Fitting a minibinder to 8-oxo-dGTP diphosphatase

How can a small helical protein grip a surface where exposed aromatic rings lie among charged, polar loops? It must cover the rings without stranding charges away from water. That is the problem posed by this site on an 8-oxo-dGTP diphosphatase from Actinomycetota. All structures and binding effects here are computed, not measured, and may be mistaken.

The target's sequence is MRAPYAAAAAASIACAGMSGRSGDGFVRCSDGHTRWGVFGAAGVVFVLRPAGGLPLVMLQKRSAWAHEGGTWSCAGGAIDEGETPYEAALREASEEVGDIPPHHRELGEYVFAPAVDWQYTTVVLEVDEPFGASVNFETDAVAWVHLDDVDDMQLHAGFAAAWPHLRSIVEAAA

The 65-residue starting binder is QTEEEKEMKKMLMMMFHKFLVKHGGNFEKAMEEFMSREALLKNLKELFPDMSVEETLEEFYKKIQ

Modelled complex:
């Protein structure tokens, strides 16, 4: 039993309730690229393991443009001031795909750090049951995709670059 | 418009969509909240001085009606 669990949980709740400065915005990074997230960004890949089957991962397609198809990626967005990447990833995911199952296990994380002043952290979380629905008034697609099928999708360029690393985390946690 | 500006407009629309979701699709409430974000608007103006944020978001909203 981790003690004091109640005290640690209370401290986490108090910090989570604090309003830090929004990280929404673009930053001109030291490598010359302009990226979203003044304090960096974070996302989460949810993993589901059917009994005896290949793992599934949740991907999300944004369909905000009428004449252009979106690309597939994981849920995510800008980190707010004072948030850990884990906290930001879960906050963004709950806003995008609905309530997160309370029982989940962290399998690992991958950090894409192309510049000294900006990074994107992707957290990999296993859940016990499928979930996820579009919570907006427009149709966004949410899909559970077999590991072997992810590369067949039209992926966001950043997610595509991260995917081999994320896949390794999923496979190592068997 | 440059390719960078086009990509930034797409990102702007994606971020504004978060406000639409928060406000149940109410464009006026979403726009009111978005335009109240002083630090974000300053950031956008500094990076994209020739872009009208309001016009861009209004055009986006009309397209998804």

Initially, the binder's Met8, Met11 and Met15 in helix 1, with Leu40, Leu44 and Leu47 in helix 3, cover the target's strand residues Phe26 and Trp36. Each round mutates the current lead, the best design so far. Mutations always refer to the binder.

Is the p.Asn43Leu variant worth pursuing for binding? No, it is predicted to bind worse. The binder's Asn43, in helix 3, rests against the target's Gly25 and Phe26 and hydrogen-bonds to the Phe26 backbone. Leucine's side chain cannot make that bond, a plausible cost, though the variant has no reliable pose to inspect.

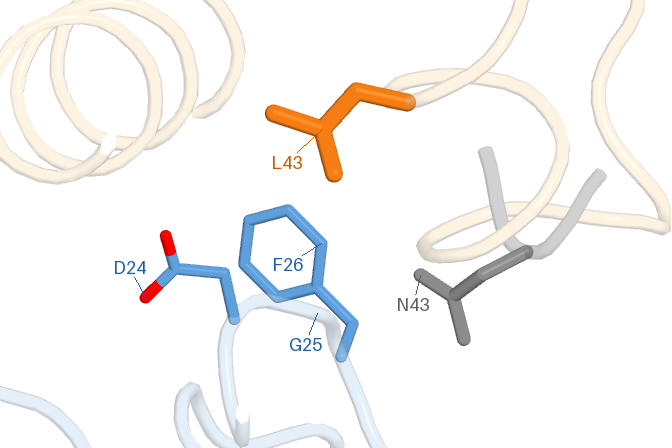
The p.Asn43Leu variant is laid onto the earlier pose by target Asp24, Gly25 and Phe26, with the old side chain gray, the new orange and target residues blue. Throughout, dashed lines are the polar contacts of just the one model drawn; only those that persist from model to model count as bonds in the text.

Does p.Phe19Tyr render the binder less effective at binding the target? Yes, less effective, by prediction. The binder's Phe19, in helix 1, has no steady target contact, and the variant's placement is uncertain. Contacts offer no explanation; perhaps the added hydroxyl suits the binder's own packing poorly.

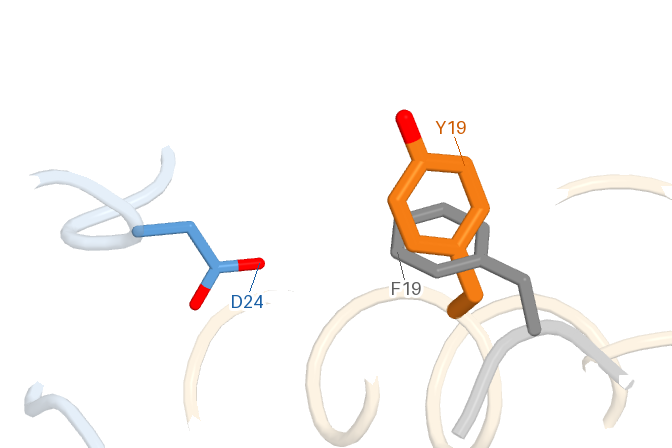
The p.Phe19Tyr variant is laid onto the earlier pose near target Asp24.

Is binding diminished in the p.Gly25Phe/p.Lys63Glu variant? Yes, it is modelled as diminished. Neither the binder's loop Gly25 nor its helix 4 Lys63 holds a target contact, and no dependable pose emerges. Glycine allows turns that phenylalanine resists, but the two mutations cannot be separated here.

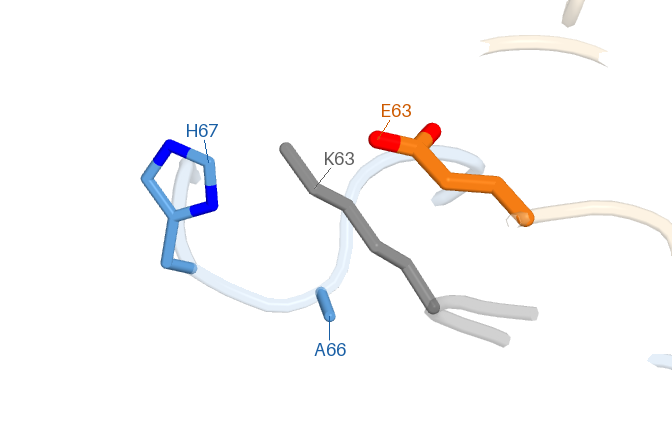
The p.Lys63Glu mutation is laid onto the earlier pose near target Ala66 and His67.

Does p.His17Arg weaken binding? No, it is predicted to strengthen it, and this variant becomes the current lead. In helix 1, the binder's His17 lies against the target's Asn136, whereas arginine only grazes target Ser63, Ala64 and Thr139. Its long, flexible side chain may suit this polar edge, but such light contacts hardly explain the gain.

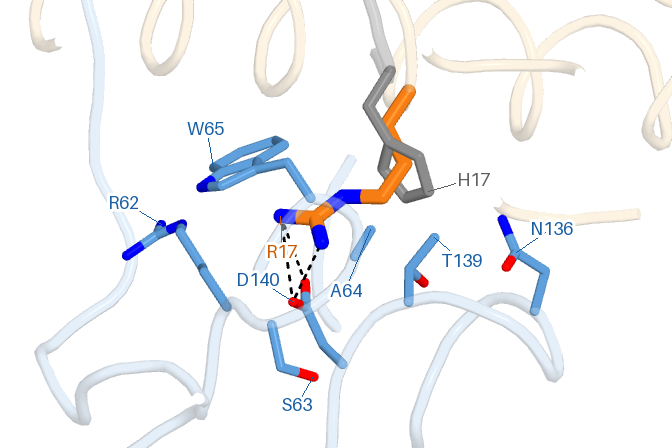
The p.His17Arg mutation appears with target Ser63, Ala64, Asn136 and Thr139.

What is p.Gln1Met/p.Lys10Leu likely to do to binding? Likely enhance it, so both are carried forward. Binder position 1 stays clear of the target. In helix 1, Lys10 gives up packing on target Trp65 and a salt bridge to target Glu68, while leucine merely brushes target Ser63. The binder's Glu7 gains a hydrogen bond to target His156, and its Val21 leaves target Asn136. The salt bridge appears dispensable, though neither mutation can claim the gain alone.

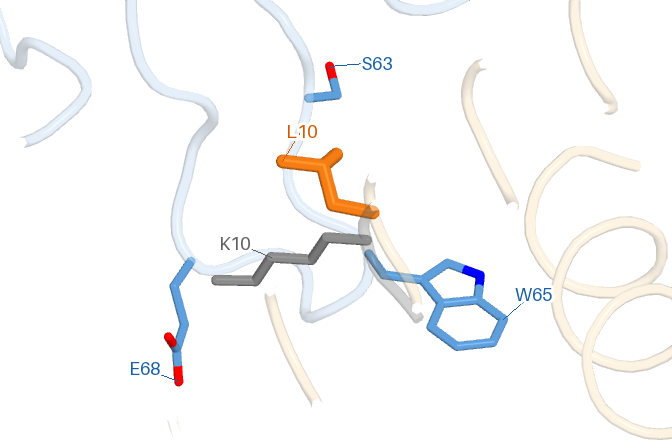
The p.Lys10Leu mutation appears with target Ser63, Trp65 and Glu68.

Is the p.Arg37Lys/p.Ser52Thr/p.Lys63Glu variant worth pursuing? Yes, it is computed to bind better and becomes the current lead. The binder's loop Arg37, by now only skimming target Asp24, gives way to a lysine against target Ser22. Neither Thr52 nor Glu63 of the binder engages the target. The pose shifts: binder Met14 trades target Arg62 for Phe137 and Glu138, and binder Glu38 forms a salt bridge with target Arg21. The new seating may be the benefit, but no mutation is isolated.

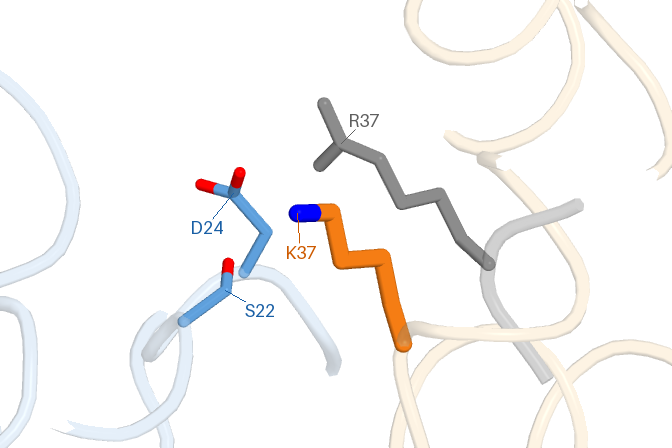
The p.Arg37Lys mutation appears with target Ser22 and Asp24.

Does p.Arg17Gln render the binder less effective? Yes, the prediction is for weaker binding. The binder's Arg17 now lies on target Phe137. Glutamine touches both that ring and target Asn136, but the pose moves, pulling binder Met14 off target Phe137 and Glu138, and binder Lys37 off target Ser22. Arginine's reach and positive charge may help hold the arrangement, since an aromatic face can attract a cation.

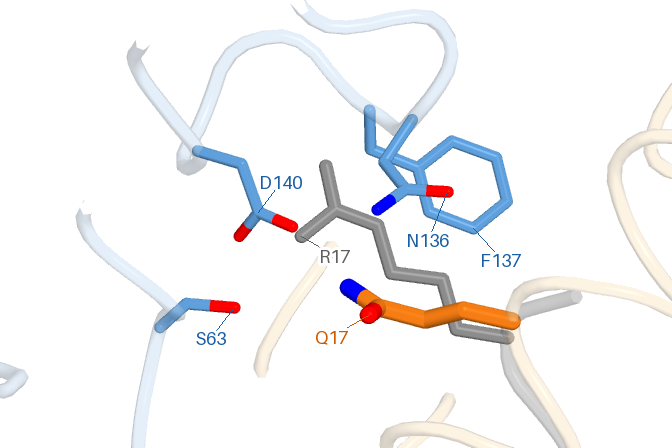
For p.Arg17Gln, the old binder is laid onto the new pose by target Asn136 and Phe137.

Is binding diminished in the p.Met11Phe/p.Met14Ser/p.Ile64Val variant? Yes, in the prediction it is. Phenylalanine at binder position 11 keeps methionine's contacts with target Phe26 and Trp36 and adds His67. Serine at 14 gives up packing on target Ala66, Phe137 and Glu138, only grazing the last, and valine at 64, in helix 4, loses target Trp65. Either crowding or lost packing could be responsible.

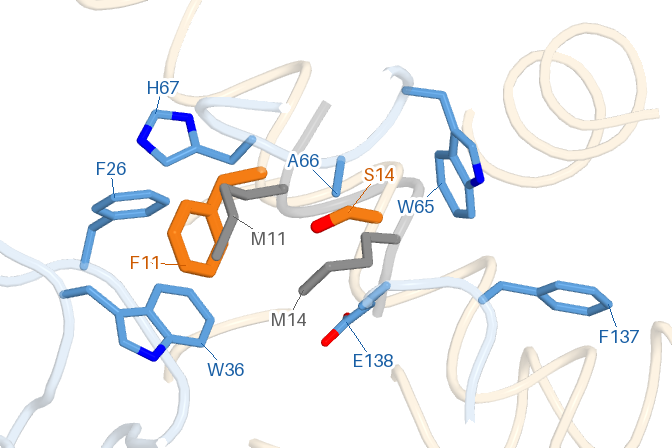
The p.Met11Phe/p.Met14Ser mutations appear with target Phe26, Trp36, His67, Phe137 and Glu138.

Does p.Glu38Trp weaken binding? No, predicted binding looks about the same, and the current lead stays. The binder's helix 3 glutamate loses its salt bridge to target Arg21, but tryptophan lies against target Arg21 and Val38 and hydrogen-bonds to the target's Ser22 backbone. These gains may offset both the bridge and the packing lost by binder Met14 and Lys37.

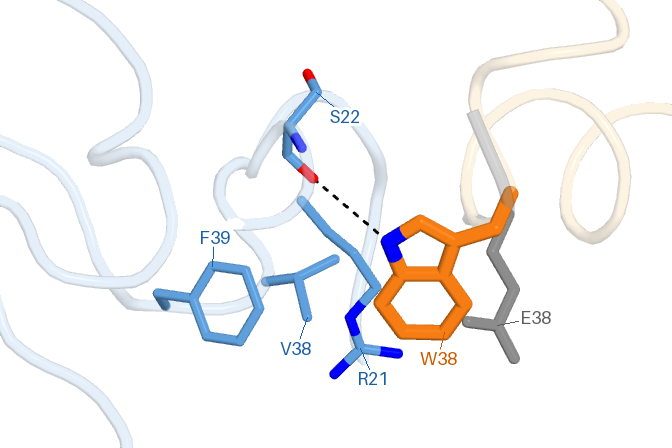
The p.Glu38Trp mutation appears with target Arg21, Ser22 and Val38.

What is p.Met14Ser alone likely to do to binding? Likely very little, and it is not kept. The binder's methionine packs against target Ala66, Phe137 and Glu138; serine instead hydrogen-bonds to Glu138, apparently a fair exchange. The earlier triple mutant's setback therefore probably involves p.Met11Phe, p.Ile64Val or their combination with serine.

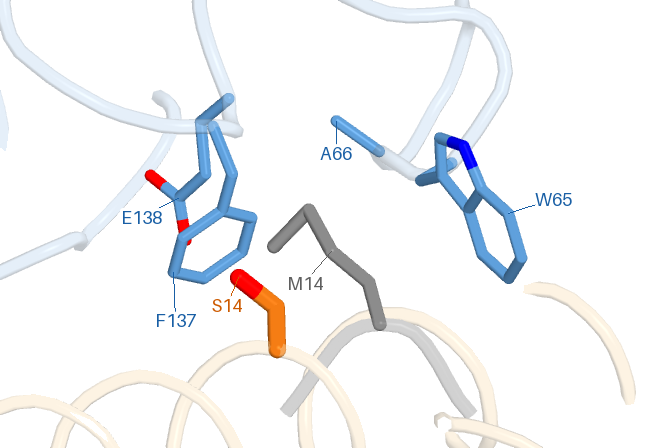
The p.Met14Ser mutation appears with target Ala66, Phe137 and Glu138.

Is the p.Lys37Ile/p.Glu38Asp variant worth pursuing? No, it is expected to bind far worse. The binder loses both the Lys37 contact with target Ser22 and the Glu38 bridge to target Arg21, and its pose shifts. Isoleucine is nonpolar and aspartate is shorter than glutamate, so together they may release this polar target loop. Their separate costs are unknown.

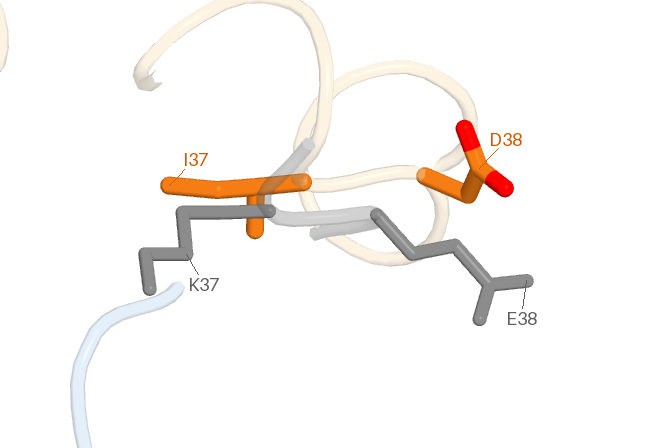
For p.Lys37Ile/p.Glu38Asp, the old binder is laid onto the new pose, with no target residue near enough to draw.

Does p.Ala39Glu render the binder less effective? Yes, much less effective in the model. The binder's Ala39, in helix 3, lightly touches target Asp24, Gly25 and Val38. Glutamate finds no steady partner, and the binder moves, losing its hold on target Arg21 and Ser22. A larger, negative side chain probably fits badly so near the target's Asp24.

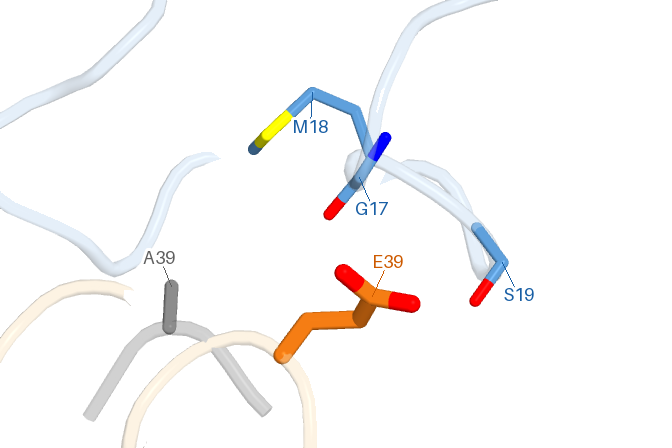
For p.Ala39Glu, the old binder is laid onto the new pose by target Gly17, Met18 and Ser19.

Is binding diminished in the p.Glu7Asn/p.Met8Leu/p.Lys18Tyr variant? Yes, predicted binding drops sharply. All three sit in helix 1: Glu7 hydrogen-bonds to target His67, Met8 rests on target Phe26, and Lys18 pairs with target Glu95 while lying on target Phe137. Tyrosine cannot replace that salt bridge, but with three changes and no trustworthy pose, the cause stays open.

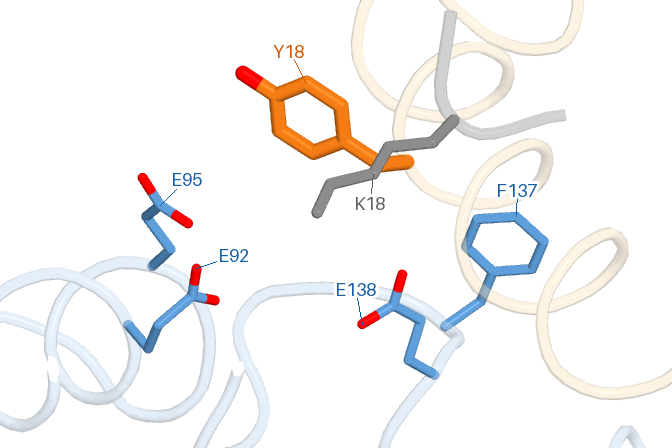
The p.Lys18Tyr mutation appears with target Glu92, Glu95, Phe137 and Glu138.

Does p.Met11Phe/p.Met14Leu weaken binding? Yes, it is predicted to. The binder's Phe11 still meets target Phe26 and Trp36, while its Leu14 lies on target Trp65 and Ala66, away from Phe137 and Glu138. Unlike methionine or serine, leucine makes no contact with Glu138, which may matter, although Phe11 is equally suspect.

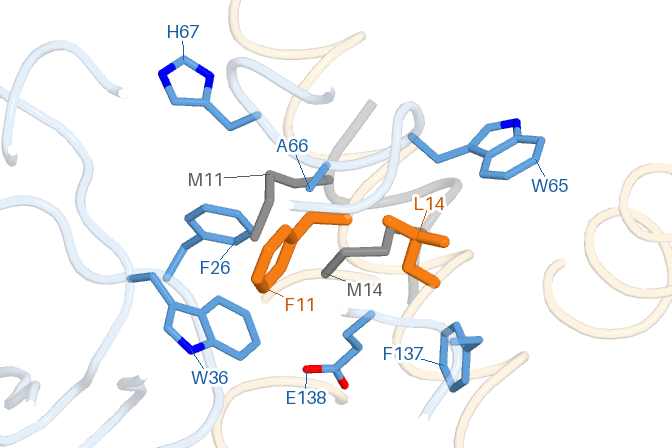
The p.Met11Phe/p.Met14Leu mutations appear with target Phe26, Trp36, Trp65, Ala66 and Glu138.

What is p.Phe19Leu likely to do to binding? Likely enhance it, making this the current lead. Neither side chain steadily touches the target, yet the binder's Lys37 gains a hydrogen bond to target Ser22 and a salt bridge to target Asp24. Given tyrosine's earlier setback, a smaller nonpolar residue here may help indirectly, by letting the binder's helices settle.

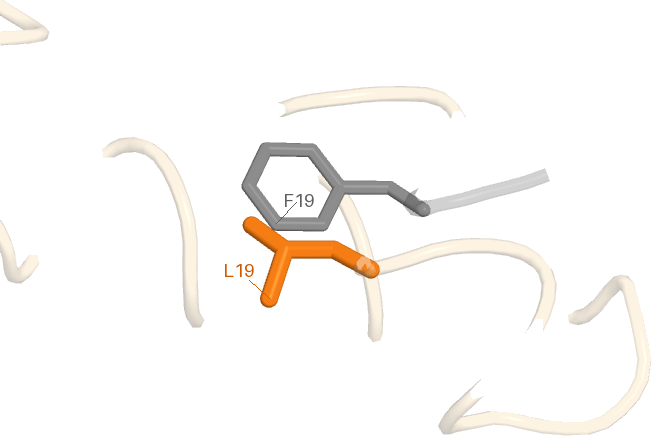
The p.Phe19Leu mutation is shown with no target residue near enough to draw.

Is the p.Met35Glu variant worth pursuing? No, its modelled binding is far worse. Binder position 35, in helix 2, has no lasting target contact either way. Still, the pose shifts, taking binder Met14 off target Phe137 and Glu138, and binder Met15 off target Asp24. Replacing a hydrophobic side chain with a charge may disturb the binder's own packing.

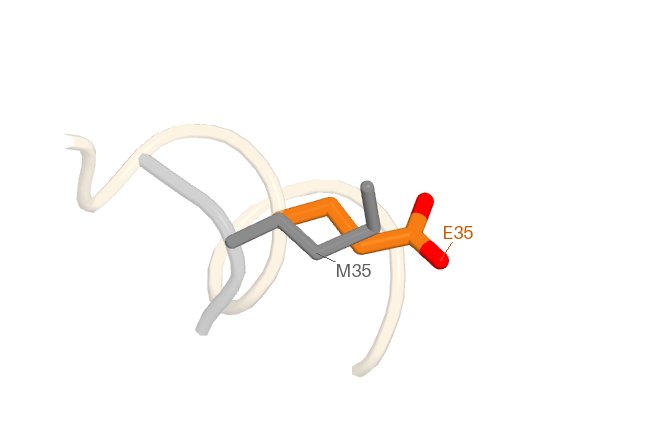
For p.Met35Glu, the old binder is laid onto the new pose, with no target residue near enough to draw.

Does p.Met11Phe/p.Glu33Asp render the binder less effective? Yes, it is computed to bind less well. The binder's Phe11 again retains target Phe26 and Trp36, and position 33 in helix 2 remains out of contact. Every variant containing Phe11 has fallen behind, suggesting that flexible methionine fits these rings better. However, Phe11 is never tested alone, and aspartate can destabilize a helix.

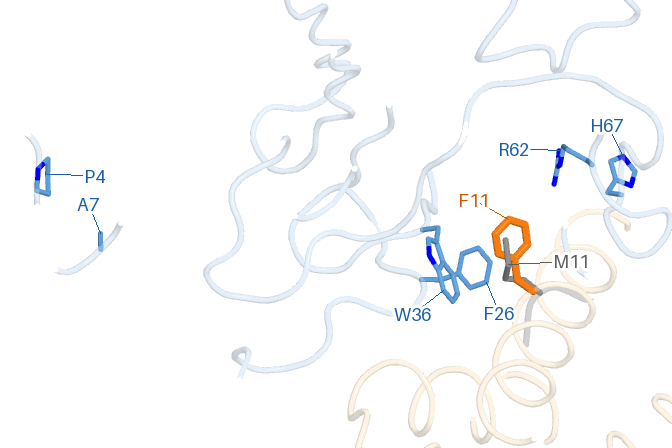
The p.Met11Phe mutation appears with target Phe26, Trp36 and His67.

Is binding diminished in the p.Lys42Glu variant? Yes, greatly, according to the prediction. Neither residue at this helix 3 position holds a target contact, yet the binder adopts a different pose. Direct contacts cannot explain this; the charge reversal might upset the helix or repel the target's acidic groups from a distance.

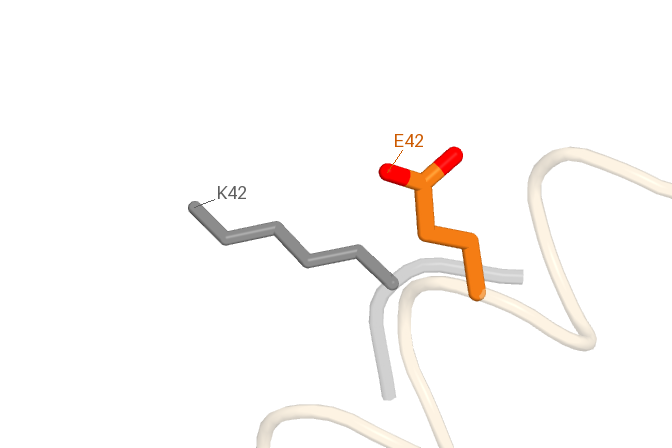
The p.Lys42Glu mutation is shown with no target residue near enough to draw.

Does p.Met15Leu/p.Asn43Tyr weaken binding? Yes, severely in the model. The binder takes a different pose, with Leu15 keeping target Trp36 but exchanging Asp24 for Phe26. Its Tyr43 still hydrogen-bonds to the target's Phe26 backbone and also touches target Ala14. That bond evidently does not suffice; added bulk at 43 or branching at 15 may spoil the fit.

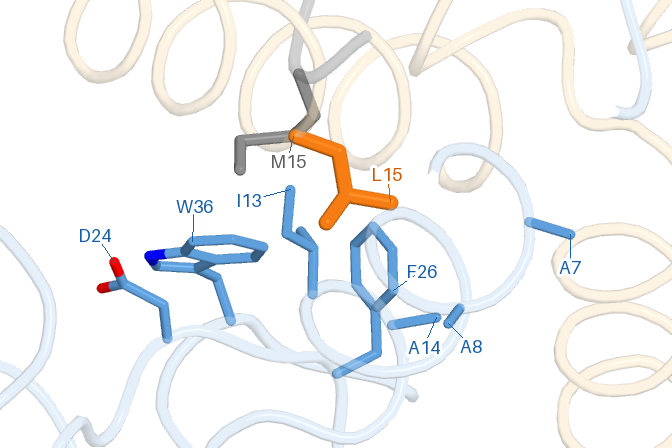
The p.Met15Leu mutation appears with target Asp24, Phe26 and Trp36.

The best design overall carries p.Gln1Met/p.Lys10Leu/p.His17Arg/p.Phe19Leu/p.Arg37Lys/p.Ser52Thr/p.Lys63Glu. It has a confidently modelled interface and is predicted to bind far better than the starting binder.

Its sequence is MTEEEKEMKLMLMMMFRKLLVKHGGNFEKAMEEFMSKEALLKNLKELFPDMTVEETLEEFYKEIQ

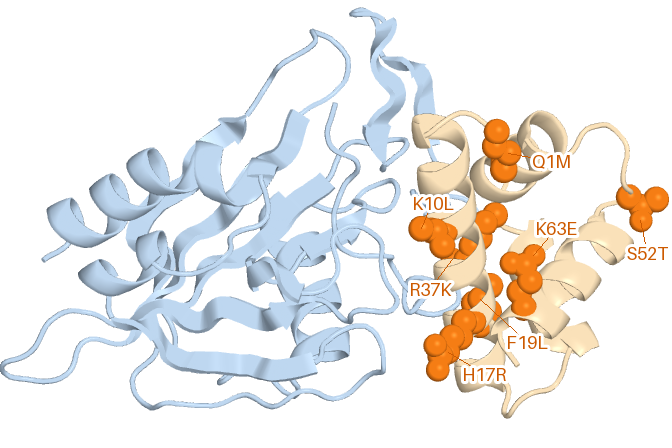
The final complex shows the target in pale blue and the binder in pale orange, with side chains that differ from the start as orange spheres.

What does this target want from a binder? The predictions favor flexible hydrophobic side chains over its Phe26 and Trp36, supplied by binder Met8, Met11, Met15 and Leu40, with the compact amide of Asn43 bonding to the target's backbone. Around target Phe137 they favor long, positive side chains: binder Arg17, and Lys18, which also pairs with target Glu95 and Glu138. Binder Leu10 rests on target His67, and position 14 accepts methionine or serine, both reaching target Glu138. At the target's Arg21, Ser22 and Asp24, binder Lys37 and Glu38 supply complementary charges, though tryptophan does about as well at 38.

Within the binder, the predictions favor leucine over an aromatic ring at 19. They disfavor glutamate at 35, 39 and 42, glutamine at 17, leucine at 43 and, less certainly, phenylalanine at 11. Even positions that never touch the target deserve care, because they can change how the whole binder sits.